The starting design was a 69-residue helical minibinder, modelled against a largely helical patch of bacterial serine acetyltransferase. Binding was never measured; all structures and outcomes here are computed predictions.

Target sequence: MSQARVSATEPDWARERCHGFWDPSRRLLRSIRRFQSWRAKGIPLRWLKGYWVLQHRFWSAITGADIPLNARVGGGLVLPHPNGIVIHPGAVLGPNCMIFQQVTIGAGGSKPGVPTIGGHVDVGAGAKILGGITIGDHARIGANAVVLIDVPPGATAVGVPARVLAKSADQNSS

Starting binder: MEHELRRFLEAARAVRENPTDETFDRFFTIALAFFGEYPQMYYDARVIAALVDVFIIAEKYFEENYGLR

Co-folded model of the target and the binder:
């Protein structure tokens, strides 16, 4: 799909819409969204907590993803292959990110803390984004990159350890 | 574990036969404890079937009685 159509600020909730019952990645995300909505609204229905918690546990087991119920992830998240994804509960992701399999977003990098990731960030399979770094809006993280430094908006980071690819005027204007 | 599995399946049946706030509350209490002790049971065919049935019934019940937004 065209990158020009994906906002970094306005969540496209249609991206999270479940397609039938057996849509494990979207069902996992739905459990997180509904749990957080339930807590925010203070709905007093006792079994509803258990329902969303159990949904989250079930779909976590099916997907192999470790995304906590209190995750701070903007709407429109896409997980094409959710297996092996780990997102630290302190991490922040903006809207409309795409996270591939075996991605870790967590502590233990060069800087204390956990990552803050902007909107419309695509994270390639196997990437590790670690420590108190910032990933700018519209950034792209290469597969298997180990990102220990800030990545400017729109930039691409690749490699182990990851480096931000040199910009060119032609590349930036395209 | 045989006794806990029976209790889980019986609680699921109670929901299928009579979906109410009380039968749901009992089921989810039992289910959370059961899976806390035996997380491998998420992959058991009998458990998956019962759990999926309850998930579908609960979603419909909530829509009909409390409205999901």

The binder sat on the target through its second, third and fourth helices. Its aromatic and aliphatic side chains covered a hydrophobic surface that included target Phe21, Trp47, Tyr51, Leu54 and Phe58. Binder Asp25 formed a salt bridge with target Arg46, and binder Glu59 paired with target Arg27 and Arg30. Each variant was compared with the baseline, meaning the best design up to that point.

## Variant 1: Val52Met and Phe55Tyr

When Val52Met and Phe55Tyr were introduced into the fourth helix, predicted binding declined. Met52 kept valine's contact with target Phe21 and also reached Phe58. Tyr55 hydrogen-bonded to the backbone of target Leu54 and Gln55 but lost Phe58, while binder Tyr42 and Leu51 both lost target Leu54. Neither replacement was kept.

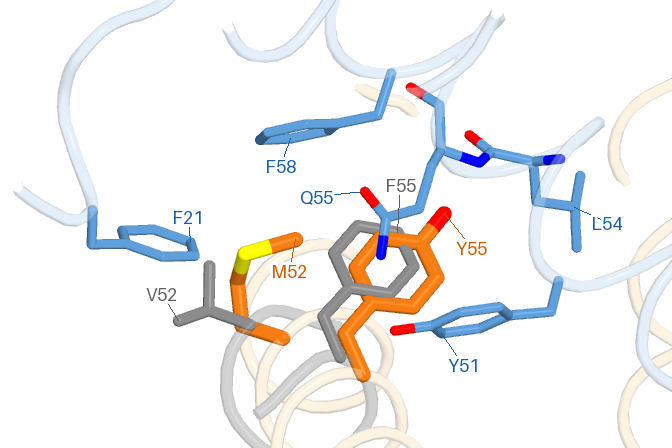
Binder Val52Met and Phe55Tyr with target Phe21, Tyr51, Leu54, Gln55 and Phe58, showing old side chains in gray, new ones in orange and target residues in blue. Each close-up shows one of several predicted models, with close polar atoms joined by dashes; only those that persist from model to model count as bonds in the text.

## Variant 2: Phe55Tyr

Phe55Tyr alone on the binder brought predicted binding down, and was dropped. The ring still lay against target Tyr51, Leu54, Gln55 and Phe58, and the hydrogen bonds to the backbone appeared again. They may not have repaid the cost of stripping water from a hydroxyl in such nonpolar surroundings.

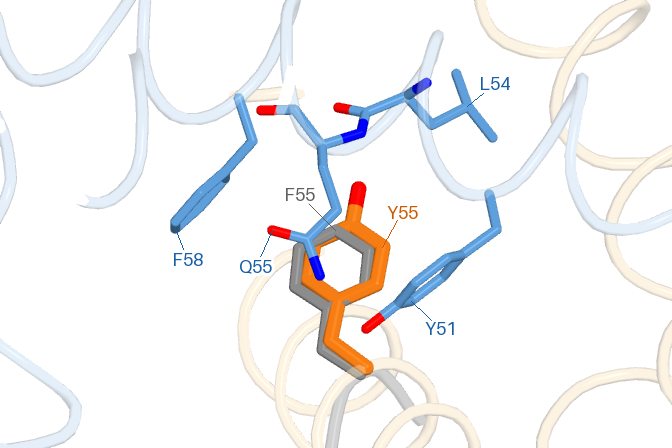
Binder Phe55Tyr among target Tyr51, Leu54, Gln55 and Phe58.

## Variant 3: Leu51Ile and Arg69Asn

Once Leu51Ile and Arg69Asn were in the sequence, predicted affinity was higher. In the fourth helix, Ile51 kept target Phe58 but gave up Leu54. At the binder's tail, Arg69 had only grazed target Arg34 and Lys41, whereas Asn69 made a backbone hydrogen bond to Arg34. Removing a positive charge near these basic residues plausibly helped, although neither replacement was tested alone. Both entered the baseline.

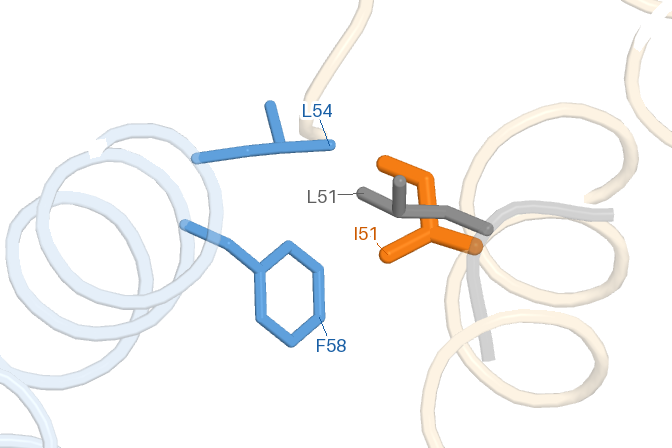
Binder Leu51Ile beside target Leu54 and Phe58.

## Variant 4: Asp25Phe and Ile51Trp

When Asp25Phe and Ile51Trp were introduced, modelled binding fell sharply, and both were discarded. Phe25, in the second helix, touched target Trp47 as the aspartate had. Trp51 reached target Leu54 as well as Phe58, but binder Leu32 and Phe35 lost contacts. The bulky indole may have crowded its neighbours, or the loss of an acid near target Arg46 may have mattered.

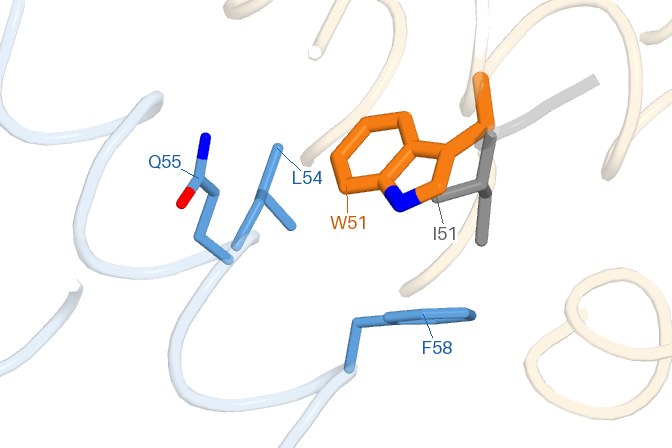
Binder Ile51Trp with target Leu54, Gln55 and Phe58.

## Variant 5: Ile56Trp and Glu59Gln

Ile56Trp and Glu59Gln on the binder's fourth helix lowered predicted binding, so the baseline stood. Trp56 rested on target Phe21, like the isoleucine before it. Neutral Gln59 lost the salt bridges to target Arg27 and Arg30 and merely brushed Arg30 and Tyr51. The missing charge was a likely cause, though the tryptophan could have contributed.

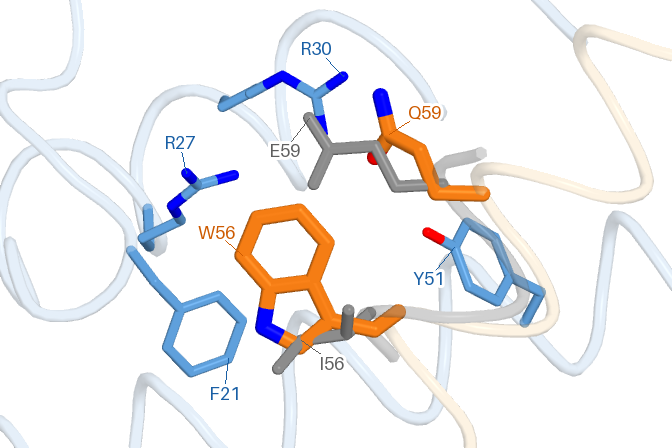
Binder Ile56Trp and Glu59Gln with target Phe21, Arg27, Arg30 and Tyr51.

## Variant 6: Glu59Ile

Once Glu59Ile was in place, computed affinity was far lower, and the variant was set aside. Isoleucine traded the salt bridges with target Arg27 and Arg30 for a nonpolar contact with Phe21. As a lone replacement, it gave more direct evidence that this site favored a negative charge.

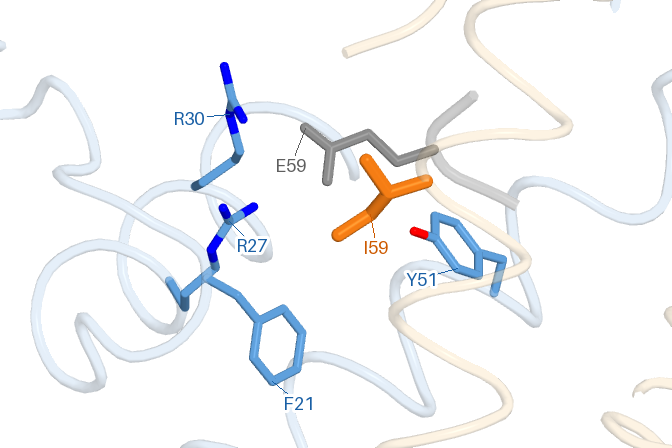
Binder Glu59Ile near target Phe21, Arg27, Arg30 and Tyr51.

## Variant 7: Tyr42Phe

When Tyr42Phe was introduced into the third helix, predicted binding held steady. The ring retained target Arg57, Phe58 and Ala61 and added Leu54. The hydroxyl seemed dispensable, but with no clear gain the baseline kept tyrosine.

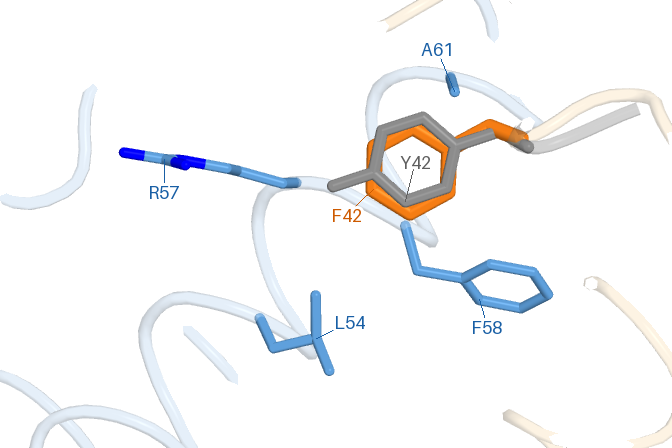
Binder Tyr42Phe with target Leu54, Arg57, Phe58 and Ala61.

## Variant 8: Leu68Phe

Leu68Phe on the binder's terminal loop left modelled binding about level, and was not adopted. Leucine had scarcely reached target Leu48, while phenylalanine settled against it. Extra packing may be worth little near a chain end, which is often mobile.

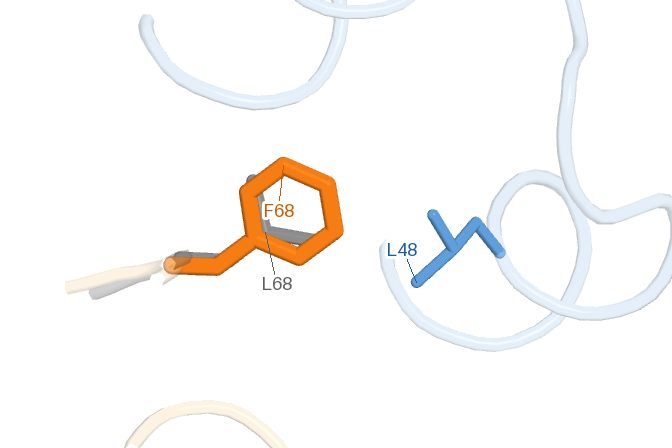
Binder Leu68Phe beside target Leu48.

## Variant 9: Asp21Glu

Once Asp21Glu was in the second helix, expected affinity was essentially unchanged. The longer acid stayed against target Trp47 and made a hydrogen bond to it that the baseline model lacked. Aspartate had made such a bond in the starting design, so the added reach probably offered little. Asp21 stayed.

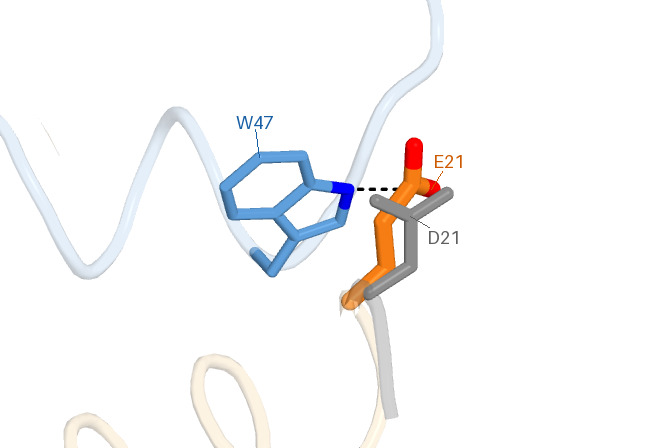
Binder Asp21Glu beside target Trp47.

## Variant 10: Tyr66Phe

When Tyr66Phe was introduced into the fourth helix, computed binding stayed about the same. Either ring leaned on target Leu45, suggesting that this contact did not need the hydroxyl. The replacement was not carried forward.

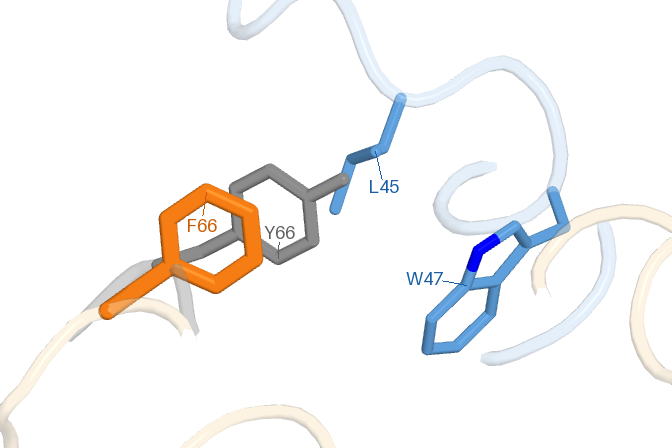
Binder Tyr66Phe with target Leu45 and Trp47.

## Variant 11: Phe35Asp

Phe35Asp on the binder's second helix raised predicted binding. Phenylalanine had lain against target Leu54, whereas aspartate formed a salt bridge with target Arg57. Binder Phe27 picked up Leu54, although binder Tyr43 lost target Ala61. The design apparently gained a charge pair while keeping the hydrophobic surface covered, and Asp35 joined the baseline.

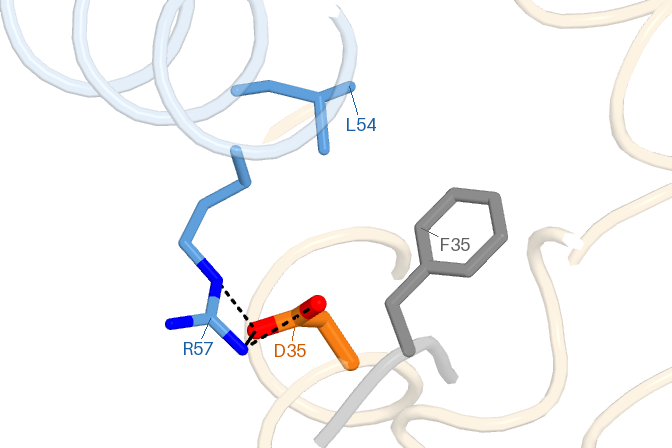
Binder Phe35Asp with target Leu54 and Arg57.

## Variant 12: Asp21Thr and Phe28Arg

Once Asp21Thr and Phe28Arg were in the second helix, predicted affinity was much lower, and neither was retained. Thr21 still touched target Trp47, but without the hydrogen bond. Phe28 had spanned target Trp47, Gly50, Tyr51 and Leu54, of which arginine kept only Gly50. Exchanging that ring for a charge was probably costly, though the pair's effects could not be separated.

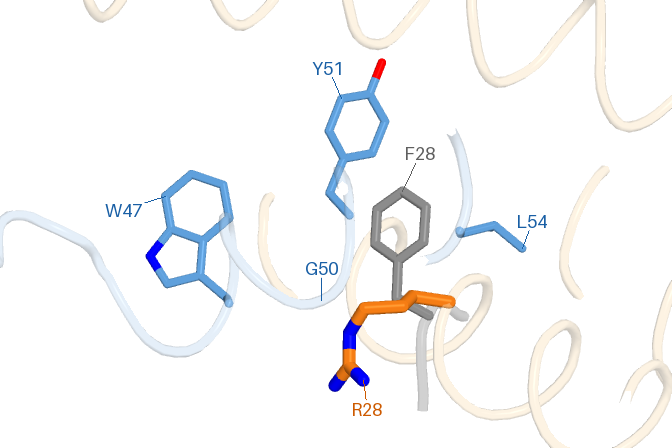
Binder Phe28Arg with target Trp47, Gly50, Tyr51 and Leu54.

## Variant 13: Leu32Met and Val52Phe

When Leu32Met and Val52Phe were introduced, modelled binding dropped steeply, leaving the baseline as it was. In the second helix, Met32 held target Gly50 and Val53 but lost Leu54. Phe52 extended beyond target Phe21 to Trp22 and Phe58. Both variants that enlarged binder position 52 fared worse, hinting at limited room, but each also carried another replacement.

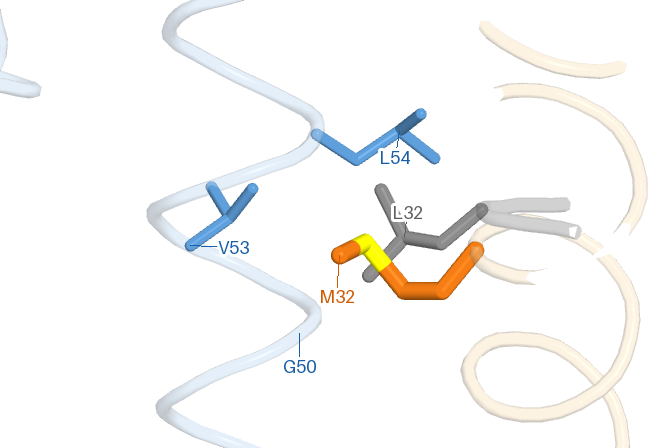
Binder Leu32Met with target Gly50, Val53 and Leu54.

## Variant 14: Ile56Gln

Ile56Gln on the binder left predicted binding roughly flat. Glutamine lay against target Phe21 as isoleucine had, so the position appeared to tolerate a polar side chain. The baseline retained isoleucine.

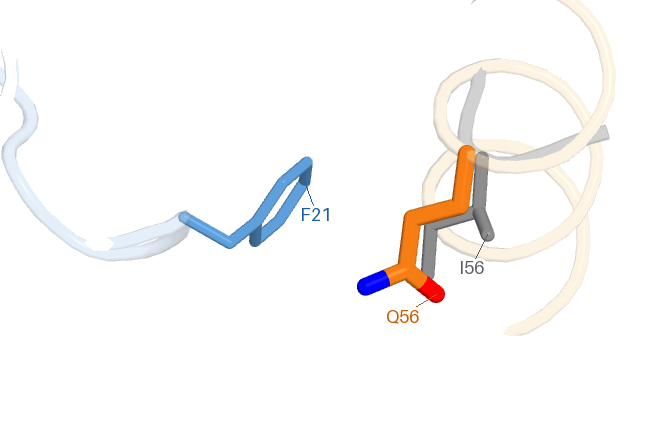
Binder Ile56Gln beside target Phe21.

## Variant 15: Phe55Lys

Once Phe55Lys was in the sequence, expected affinity was far lower, and the replacement was rejected. Lysine lost the ring's contacts with target Leu54 and Phe58 and placed a positive charge near target Arg27. Binder Glu59 also lost its salt bridges, so the damage probably involved both packing and charge pairing.

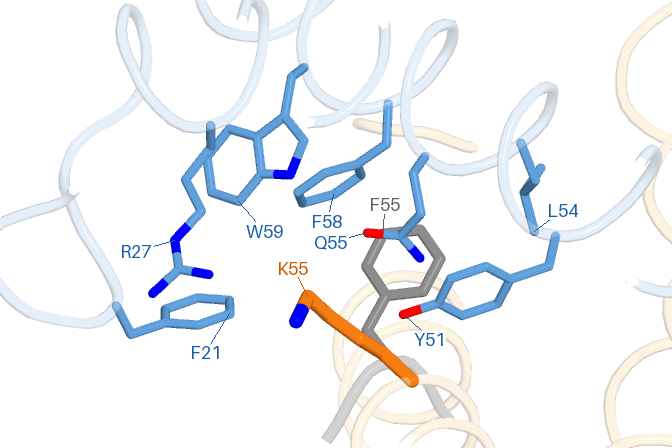
Binder Phe55Lys among target Phe21, Arg27, Tyr51, Leu54, Gln55, Phe58 and Trp59.

## Variant 16: Phe62Leu

When Phe62Leu was introduced into the fourth helix, predicted binding improved, and leucine was kept. Phenylalanine had touched target Leu45 and Leu48, while leucine nestled among Trp47, Leu48 and Tyr51. Binder Val52 also gained target Phe58, suggesting that the smaller side chain let the helix seat more snugly.

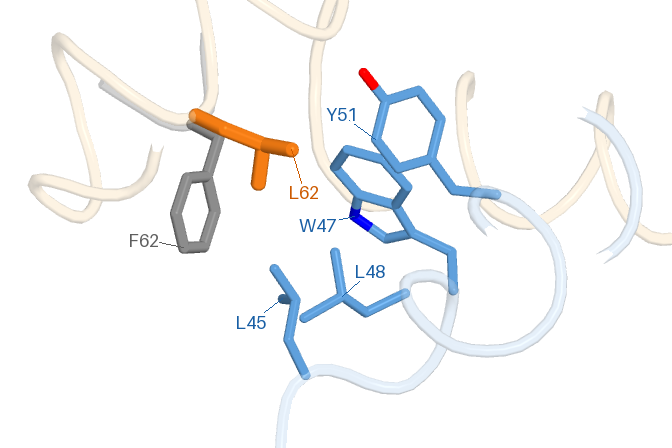
Binder Phe62Leu with target Leu45, Trp47, Leu48 and Tyr51.

## The final design and the target's preferences

Variant 16 was the best design overall, carrying Phe35Asp, Leu51Ile, Phe62Leu and Arg69Asn. Its predicted binding was far better than that of the start, and its interface was modelled with confidence.

Final binder: MEHELRRFLEAARAVRENPTDETFDRFFTIALAFDGEYPQMYYDARVIAAIVDVFIIAEKYLEENYGLN

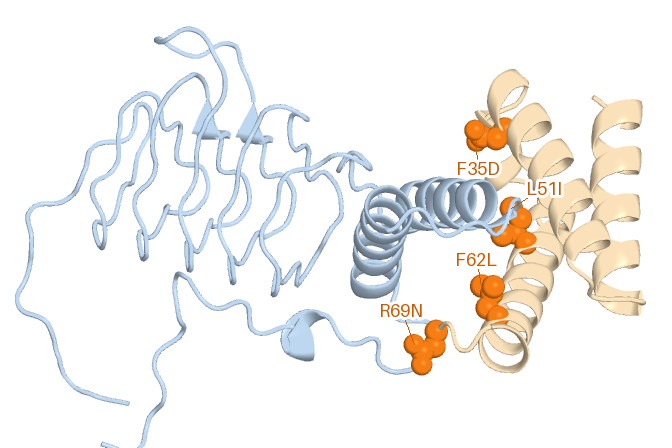
The final complex, with the target in pale blue, the binder in pale orange and side chains that differ from the start as orange spheres.

The predictions favored a hydrophobic core built on binder Phe28 and Phe55, which together covered target Trp47, Tyr51, Leu54 and Phe58. Around it they favored moderately sized aliphatic side chains: binder Leu32, Ile51, Val52 and Leu62, with only the last tested alone. They also favored acids facing the target's arginines, with binder Glu59 at target Arg27 and binder Asp35 at target Arg57. Binder positions 21, 42, 66 and 68 tolerated conservative replacements, and position 56 accepted glutamine.

The models argued against a hydroxyl or positive charge at binder position 55, and against removing the acid at 59. Less certainly, because the replacements came in pairs, they disfavored arginine at 28 or 69 and added bulk at 51 or 52.